Antibody variants against UPF0235 protein EUA63_04490

The target is UPF0235 protein EUA63_04490 from Candidatus Saccharibacteria: MKISVHLKPNSRHREEVVVGDDGVLTVYIKAPAIEGRANAAAVKLLAKHFGVAPSKVKLVRGTSSKYKLFDIDRSD

The starting antibody Fv, numbered sequentially along each chain, is: VH: QVQLVQSGAEVKKPGASVKVSCKASGYTEDDAFFHWVRQAPGQGLEWMGRIFESSGDTKYAPRLQDRVTMTRDTSTSTVYMELSSLRSEDTAVYYCARNEFPANLYWGQGTTVTVSS VL: DVVMTQSPLSLPVTLGQPASISCKSSQSVEDYFGDNKLNWFQQRPGQSPRRLIYEASTRASGVPDRFSGSGSGTDFTLKISRVEAEDVGVYYCMQTLQSPLTFGQGTRLEIK

Computed backbone of the complex, before any changes:
Amino acid sequence: MKISVHLKPNSRHREEVVVGDDGVLTVYIKAPAIEGRANAAAVKLLAKHFGVAPSKVKLVRGTSSKYKLFDIDRSD
Amino acid sequence: QVQLVQSGAEVKKPGASVKVSCKASGYTEDDAFFHWVRQAPGQGLEWMGRIFESSGDTKYAPRLQDRVTMTRDTSTSTVYMELSSLRSEDTAVYYCARNEFPANLYWGQGTTVTVSS
Amino acid sequence: DVVMTQSPLSLPVTLGQPASISCKSSQSVEDYFGDNKLNWFQQRPGQSPRRLIYEASTRASGVPDRFSGSGSGTDFTLKISRVEAEDVGVYYCMQTLQSPLTFGQGTRLEIK
């Protein structure tokens, strides 16, 4: 399953995944957007949100932008 | 490229229902939001609601929530909007729109619904 | 509901001249982290809408650089640096911060 999310690094908000009224998933990350640290934290949060192992969540596109495309393997 | 093709024009009487379809192709995101937006003749745009294609999760504009139902068929990549208890003020062009990475919004061609007695 | 108010509602422009459209919201459309949930759309005669700008200032893919967006909070502006014949149509701002998602009334751009 491929989905795009809005990644919010350096957040003072608690780390979580929120579905907006417009339908955009926002992933709040305390980690800075440095050397993939925000992406790695996003993988863990998305894995928890979808109830899968972190190895089932892979970044597909957008490693340098706010909007990231993730592939989530939900084939249990 | 992403393409959205909507069902054809409809003429309805007051009190009837209409169901408009929107079929997507050429997309790269498997689980996207579809919005439904309508435009009365000579007027602006009104957001009706949105649906997740994969889960069917919906959020409707409060003004329409008692009359609108959005559904999907994942096997055909098609979403639907049904509006019940039609009134003359529901005469409009109905658009579907699909989000796509990176934050693009693609629109169907529109479906004219005419409600007349 | 967040009310979006555009001005002017009618905008006659000479070809090659700049154009500017204002959009004001009844409350801030800035999210918790400072991102403005404000979009601009173009609707050419007889066509579906097309997104020009998202997050107040970011051009959508394939949109010419003569289009630019600016502003924050409650006050936003769309600018066209040099109007071309293909720019004729109606322009809408839209907030996507909170339900119901709402559009401005539209600004009709015409060549005079």
């Amino acid at each position: 399953m491929k989905i795009s999310v809005h990644l919010k690094p350096n957040s003072r908000h608690r780390e979580e995944v929120v579905v907006g009224d417009d339908g955009v998933l926002t992933v709040y990350i305390k980690a800075p957007a440095i050397e993939g640290r925000a992406n790695a934290a996003a993988v863990k949060l998305l894995a928890k949100h979808f109830g899968v192992a972190p190895s089932k969540v892979k970044l597909v596109r957008g490693t340098s932008s706010k909007y990231k495309l993730f592939d989530i393997d939900r084939s249990d | 490229q992403v393409q959205l093709v909507q069902s054809g024009a409809e003429v309805k009487k007051p009190g009837a229902s209409v169901k408009v379809s929107c079929k997507a192709s050429g997309y790269t995101e498997d689980d996207a939001f579809f919005h439904w937006v309508r435009q009365a003749p000579g007027q602006g745009l009104e957001w009706m609601g949105r649906i997740f294609e994969s889960s069917g999760d919906t959020k409707y504009a409060p003004r329409l929530q008692d009359r609108v139902t959005m559904t999907r068929d994942t096997s055909t990549s098609t979403v639907y909007m049904e509006l019940s208890s039609l009134r003359s003020e529901d005469t409009a062009v109905y658009y579907c729109a699909r989000n796509e990475f990176p934050a693009n919004l693609y629109w169907g061609q529109g479906t004219t619904v005419t409600v007349s007695s | 509901d967040v009310v979006m108010t555009q001005s002017p509602l009618s905008l006659p422009v000479t070809l090659g001249q700049p154009a500017s459209i204002s959009c004001k919201s009844s409350q801030s459309v800035e999210d918790y982290f400072g991102d403005n949930k404000l979009n601009w759309f173009q609707q050419r005669p007889g066509q579906s809408p097309r997104r020009l700008i998202y997050e107040a200032s970011t051009r959508a893919s394939g949109v010419p650089d003569r289009f630019s967006g600016s502003g924050s909070g409650t006050d936003f502006t769309l600018k066209i640096s040099r109007v071309e014949a293909e720019d004729v149509g109606v322009y809408y701002c839209m907030q996507t911060l909170q339900s119901p998602l709402t559009f401005g009334q539209g600004t009709r751009l015409e060549i005079k």

All structures and effects described here are computed predictions, not measurements, and real binding may differ.

Heavy-chain S54 in CDR-H2 only grazes target M1. Does S54Y compromise binding? No, predicted binding is about the same, and the starting design remains the parent sequence. The tyrosine reaches target M1, F50 and R74, while heavy-chain D31 trades contact with target I3 for a salt bridge to R74. The added contacts bring no clear benefit here.

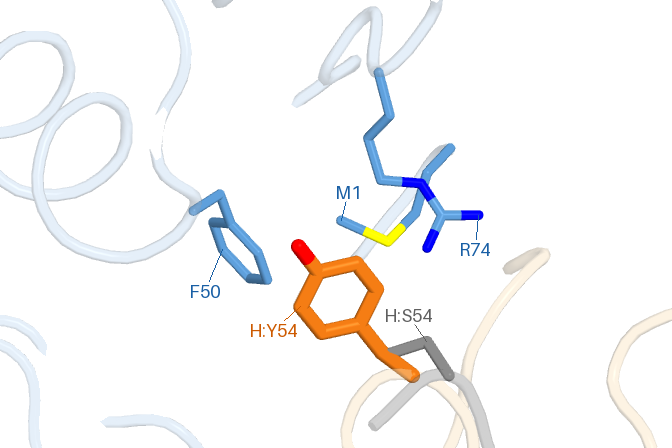
Heavy-chain S54Y beside target M1, F50 and R74, with the old side chain gray, the new one orange and target residues blue. Each close-up shows one of several predicted models, with close polar atoms joined by dashes; the description keeps to bonds found in a majority of the models.

Heavy-chain F52 in CDR-H2 rests on target L25, and light-chain L101 in CDR-L3 on target D22. True or false: heavy-chain F52I with light-chain L101F would boost affinity? False; predicted affinity goes down, and the pair is dropped. The variant cannot be placed reliably on the target, so contacts cannot show which replacement is responsible.

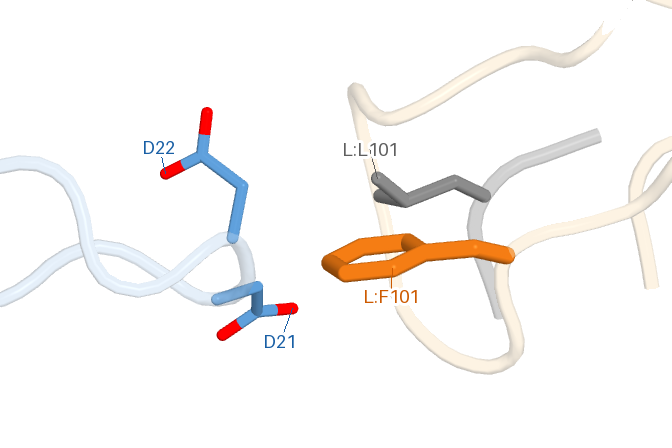
Light-chain L101F beside target D21 and D22.

Heavy-chain E29 in CDR-H1 hydrogen-bonds to target S4 and touches target L69, while light-chain L101 meets target D22. Suppose someone swaps in heavy-chain E29I and light-chain L101W. Is that an upgrade? No, a predicted downgrade, again without a dependable binding geometry. Both variants with an aromatic at light-chain 101 fare worse, which may mean space is tight there, though neither isolates that replacement.

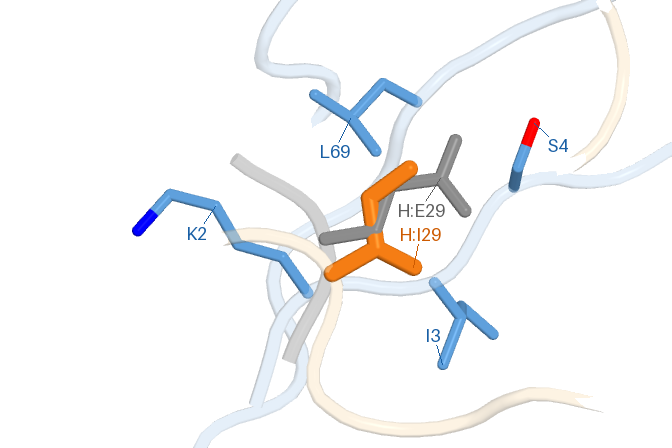
Heavy-chain E29I beside target K2, I3, S4 and L69.

Heavy-chain F33 in CDR-H1 lies against target D22 and G23, and heavy-chain S54 skims target M1. Up, down, or flat: binding after F33Y with S54T? Flat, as modelled, so the parent sequence stays. The tyrosine keeps target G23 but loses D22, and the threonine still hardly reaches M1. Both are conservative changes that appear to find no new partner.

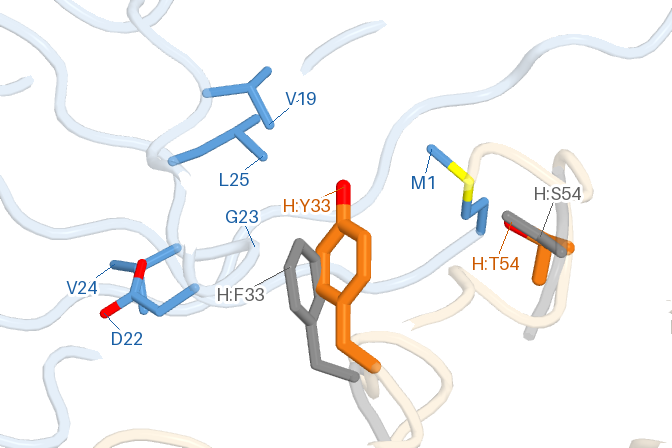
Heavy-chain F33Y and S54T near target M1, D22 and G23.

Heavy-chain D31 in CDR-H1 touches target M1 and I3 and pairs backbones with target K2, while heavy-chain S54 brushes M1. Do D31Y and S54Y together compromise binding? They don't; they are predicted to strengthen it, and both enter the parent sequence. Heavy-chain Y31 rests on target M1, heavy-chain Y54 covers target M1, F50 and R74, and heavy-chain F52 gains target I3. Since S54Y alone changes little, D31Y seems to make the difference, perhaps because the two rings jointly shelter a largely nonpolar patch.

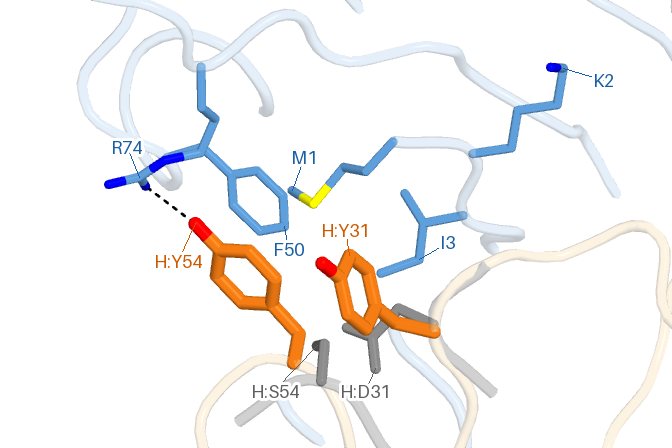
Heavy-chain D31Y and S54Y beside target M1, K2, I3, F50 and R74.

Heavy-chain D57 in CDR-H2 sits against target V19. True or false: D57A would raise affinity? False; computed affinity falls, and the aspartate stays. Alanine makes no lasting target contact, and heavy-chain R50 loses its hydrogen bond to the target G20 backbone. Contacts with target I3 and V24 also go, suggesting that the aspartate helps position its neighbors.

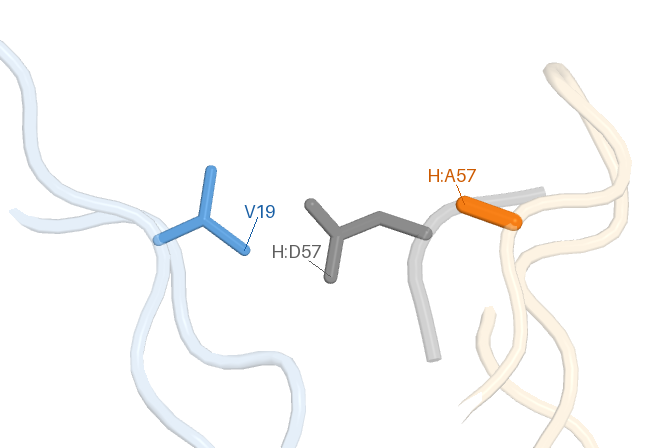
Heavy-chain D57A beside target V19.

Heavy-chain R50 and K59 in CDR-H2 both form salt bridges with target D21, and the arginine also bonds to the target G20 backbone. Suppose they become R50Y and K59D. Is that an upgrade? No, a large predicted downgrade, with no trustworthy placement on the target. The likely reason is that target D21 loses both positive partners and faces a negative charge instead, although each replacement's share is unknown.

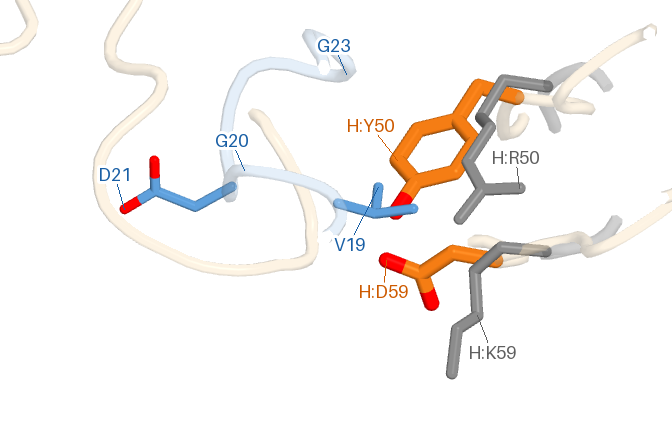
Heavy-chain R50Y and K59D near target V19, G20, D21 and G23.

Heavy-chain E29 hydrogen-bonds to target S4 and touches L69, while heavy-chain Y54 covers target M1, F50 and R74. Up, down, or flat after E29L with Y54S? Predicted binding is down, and neither is kept. Leucine touches only target K2, and serine holds no steady contact. Lost hydrogen bonding, lost aromatic packing, or both could account for the decline.

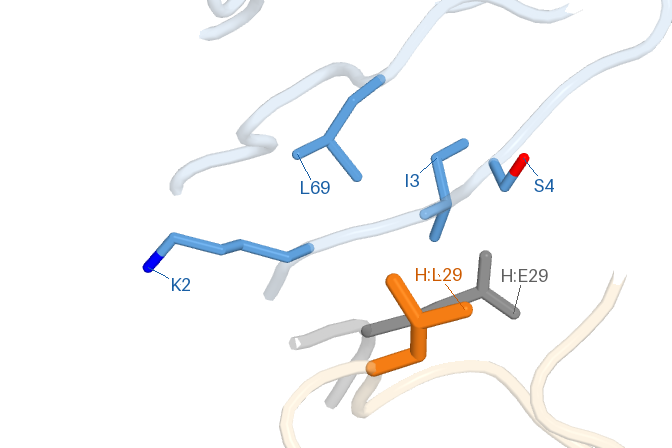
Heavy-chain E29L beside target K2, I3, S4 and L69.

Heavy-chain F52 now contacts target I3 and V19. Does F52I alone compromise binding? No, it strengthens modelled binding and joins the parent sequence. Isoleucine meets target V19 and G23, while heavy-chain Y31 gains contact with target I3 and hydrogen bonds to the K2 and G23 backbones. The smaller side chain may let that tyrosine settle in. This casts suspicion on light-chain L101F in the earlier pairing, although the parent sequence differs.

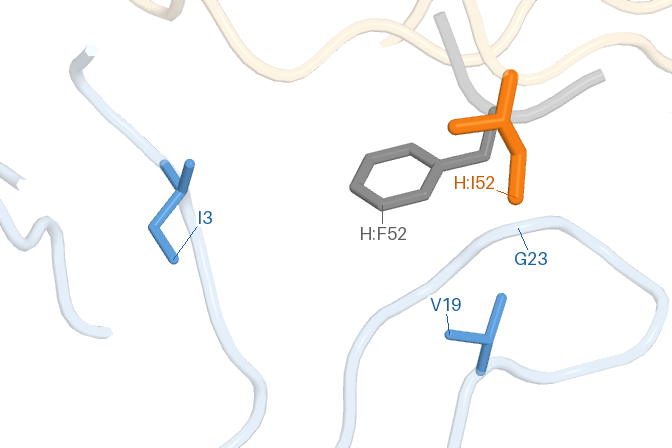
Heavy-chain F52I beside target I3, V19 and G23.

Heavy-chain Y54 lies across target M1, F50 and R74, whereas heavy-chain P102 in CDR-H3 scarcely meets target S4 and Y67. True or false: Y54G with P102Q would boost affinity? False; expected affinity goes down. Glutamine reaches target Y67, but glycine leaves the tyrosine's patch uncovered and the antibody shifts on the target. Either replacement could also make its loop more flexible.

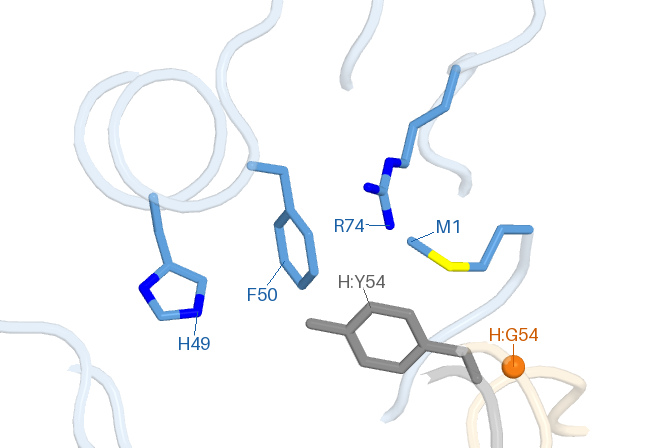
Heavy-chain Y54G beside target M1, H49, F50 and R74.

Heavy-chain Y31 touches target I3 and L25 and bonds to the K2 and G23 backbones, while heavy-chain F33 rests on target G23 and V24. Suppose someone swaps in Y31S and F33I. Is that an upgrade? No, more of a wash in the prediction, and the parent sequence stands. Serine retains the contacts with target K2 and I3, and isoleucine those with G23 and V24, which may be why smaller residues are tolerated.

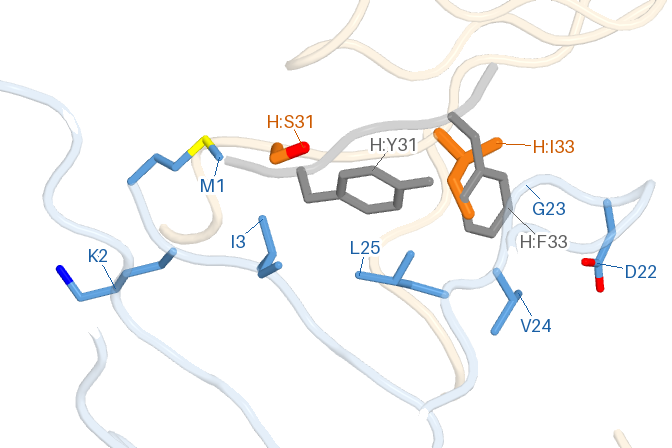
Heavy-chain Y31S and F33I near target K2, I3, G23, V24 and L25.

Heavy-chain F33 meets target G23 and V24, and heavy-chain A103 in CDR-H3 touches target Y67. Up, down, or flat after F33I with A103M? Predicted binding is up, and both are carried forward. Each new residue keeps the same partners, and heavy-chain E29 regains a hydrogen bond to target S4. Methionine's longer, flexible side chain may cover the target Y67 ring better, but neither replacement is tested alone.

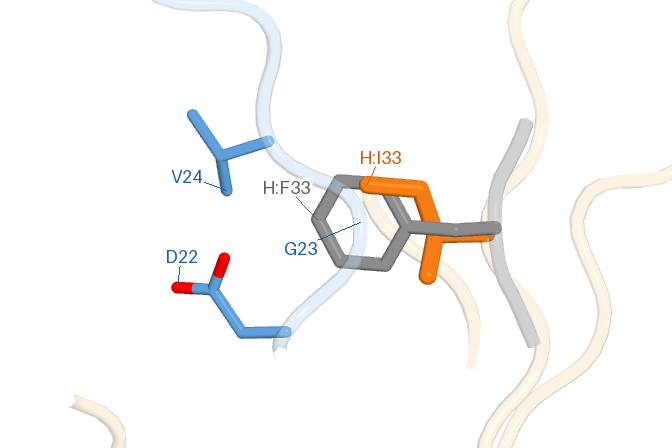
Heavy-chain F33I beside target D22, G23 and V24.

Heavy-chain D30 in CDR-H1 touches target M1 and K2, bonding to the K2 backbone through both its backbone and its side chain. Heavy-chain Y54 covers target M1, F50 and R74 and hydrogen-bonds to the last. Do D30L and Y54Q compromise binding? Yes, predicted binding weakens. Leucine keeps the backbone pairing but cannot supply the side-chain bond, and glutamine only brushes target M1 and R74. Either loss could matter.

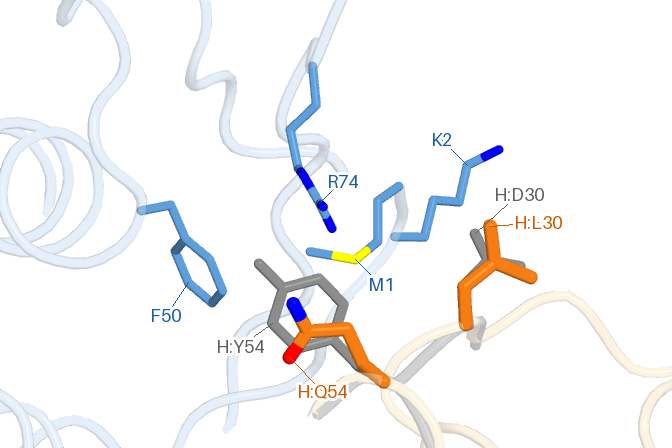
Heavy-chain D30L and Y54Q beside target M1, K2, F50 and R74.

Heavy-chain I33 contacts target G23 and V24, and heavy-chain I52 also touches G23. True or false: I33T with I52Y would raise affinity? False; computed affinity stays level, and both isoleucines remain. Threonine hydrogen-bonds to the target G23 backbone and tyrosine reaches target V19 and L25. Heavy-chain Y31, however, loses its hold on target K2 and I3, so gains and losses may cancel.

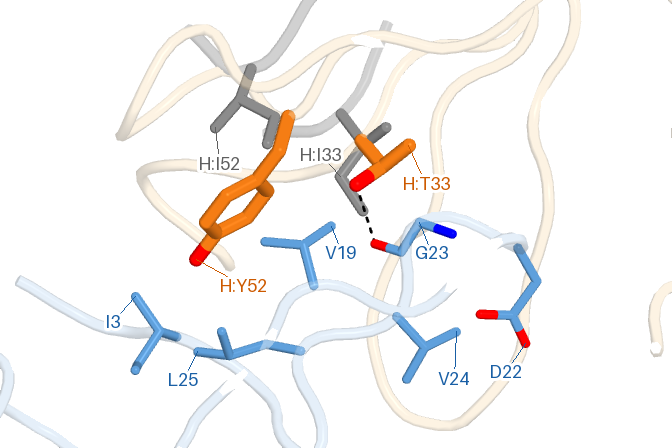
Heavy-chain I33T and I52Y near target I3, V19, G23, V24 and L25.

Light-chain F33 in CDR-L1 lies among target K8, S11, H13 and Y28, while light-chain Q98 in CDR-L3 grazes target D21. Suppose they become F33Y and Q98E. Is that an upgrade? No, a predicted wash, and neither is kept. Tyrosine hydrogen-bonds to target E16, but light-chain D31 loses its salt bridge to target K8, possibly an even trade. The glutamate stays on the fringe of target D21.

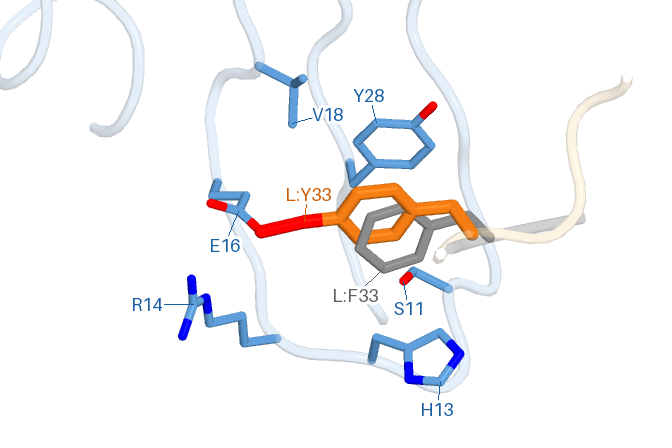
Light-chain F33Y beside target S11, H13, E16, V18 and Y28.

Heavy-chain F101 in CDR-H3 nestles among target S4, R61, Y67, K68 and L69. Up, down, or flat after F101L? Modelled binding is down, so phenylalanine stays. Leucine leaves that site for target V24, and heavy-chain E29 loses contacts with target I3 and S4. The site probably needs a broad, flat ring, which leucine cannot provide despite being hydrophobic.

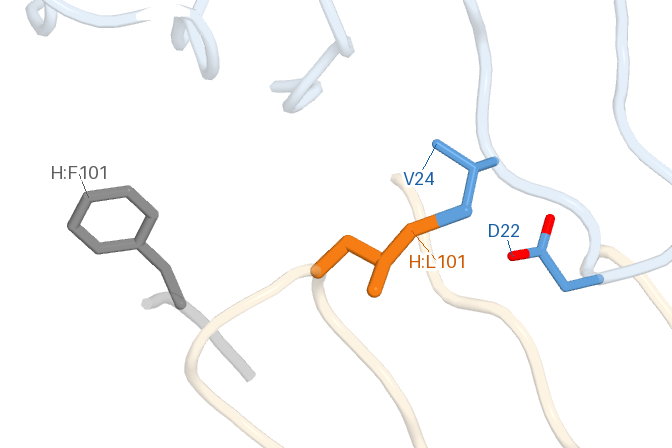
Heavy-chain F101L beside target D22 and V24.

Light-chain D31 in CDR-L1 forms a salt bridge with target K8, and light-chain F33 touches target K8, S11, H13 and Y28. Do D31E and F33H compromise binding? They don't; predicted binding strengthens, and both enter the parent sequence. Glutamate keeps the bridge and also lies along target K8, while histidine touches only target S11. Light-chain Y32 gains a bond from its backbone to target K8 and contact with Y28. A longer acid and a smaller ring may seat the loop better, though their effects are not separated.

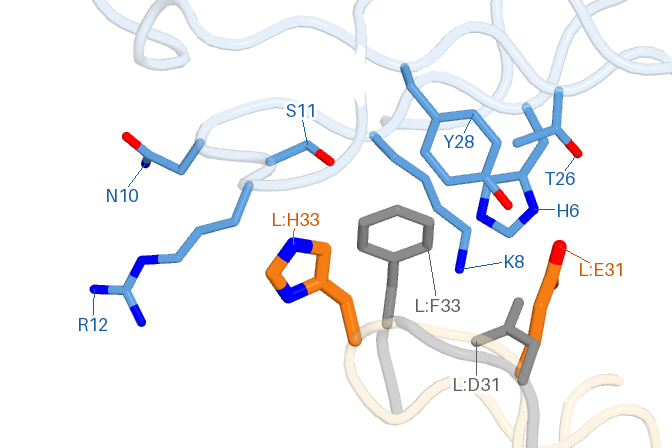
Light-chain D31E and F33H near target H6, K8, S11 and Y28.

Heavy-chain F101 rests against target R61, Y67, K68 and L69, and light-chain E31 pairs with target K8. True or false: heavy-chain F101Y with light-chain E31K would boost affinity? False; expected affinity stays level, and the parent sequence is unchanged. Tyrosine keeps the site and adds a hydrogen bond to the target Y67 backbone. Lysine bonds to target T26 but gives up the K8 bridge, and light-chain D35 loses its bridge to target K66. A gain on one chain may offset a loss on the other.

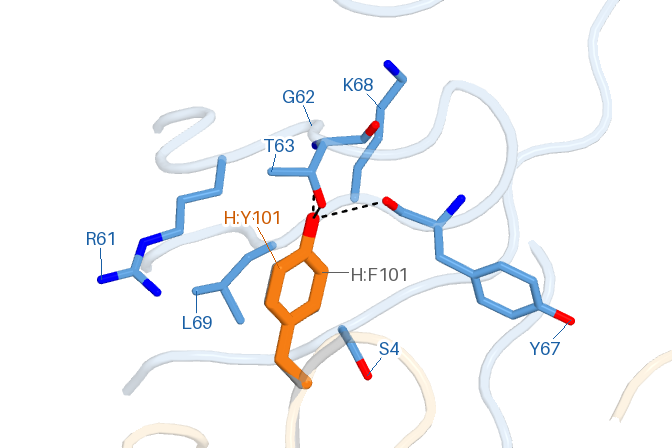
Heavy-chain F101Y beside target S4, R61, Y67, K68 and L69.

Which design comes out best overall? It carries heavy-chain D31Y, F33I, F52I, S54Y and A103M with light-chain D31E and F33H. Its interface is modelled with confidence, and it is predicted to bind far better than the start.

Its sequence is: VH: QVQLVQSGAEVKKPGASVKVSCKASGYTEDYAIFHWVRQAPGQGLEWMGRIIEYSGDTKYAPRLQDRVTMTRDTSTSTVYMELSSLRSEDTAVYYCARNEFPMNLYWGQGTTVTVSS VL: DVVMTQSPLSLPVTLGQPASISCKSSQSVEEYHGDNKLNWFQQRPGQSPRRLIYEASTRASGVPDRFSGSGSGTDFTLKISRVEAEDVGVYYCMQTLQSPLTFGQGTRLEIK

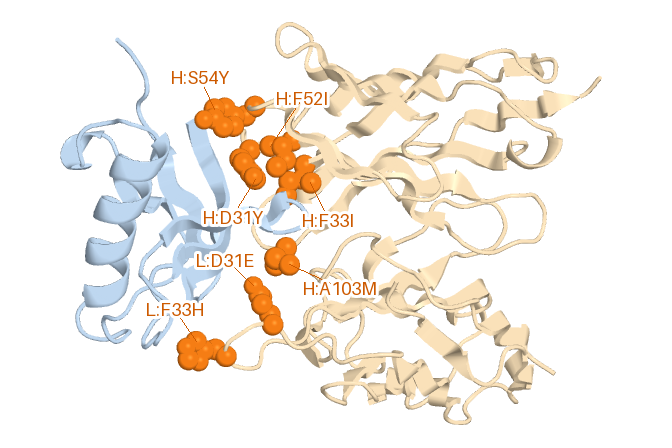
The whole final complex, with the target pale blue, the antibody pale orange and side chains that differ from the start as orange spheres.

What does this target want from a binder? At the target's N-terminal strand, the predictions favor hydrogen bonding backed by nonpolar cover. Heavy-chain E29 bonds to target S4, heavy-chain D30 and Y31 pair with the target K2 backbone, and heavy-chain Y54 spans target M1, F50 and R74. Near target G23, compact isoleucines suit heavy-chain 33 and 52, though a threonine and tyrosine pair does about as well. Around target Y67, the favored arrangement is an aromatic ring at heavy-chain 101 with methionine at 103.

The predictions also favor matched charges: heavy-chain R50 and K59 by target D21, light-chain E31 and D35 by target K8, and light-chain D35 and E55 by target K66. In the best design, histidine at light-chain 33 accompanies these acids.

The predictions argue most directly against heavy-chain D57A and F101L, and most strongly against replacing both positive residues facing target D21. On the weaker evidence of paired replacements, they also discourage aliphatic residues at heavy-chain 29 or 30, giving up the ring at heavy-chain 54, and bulky aromatics at light-chain 101.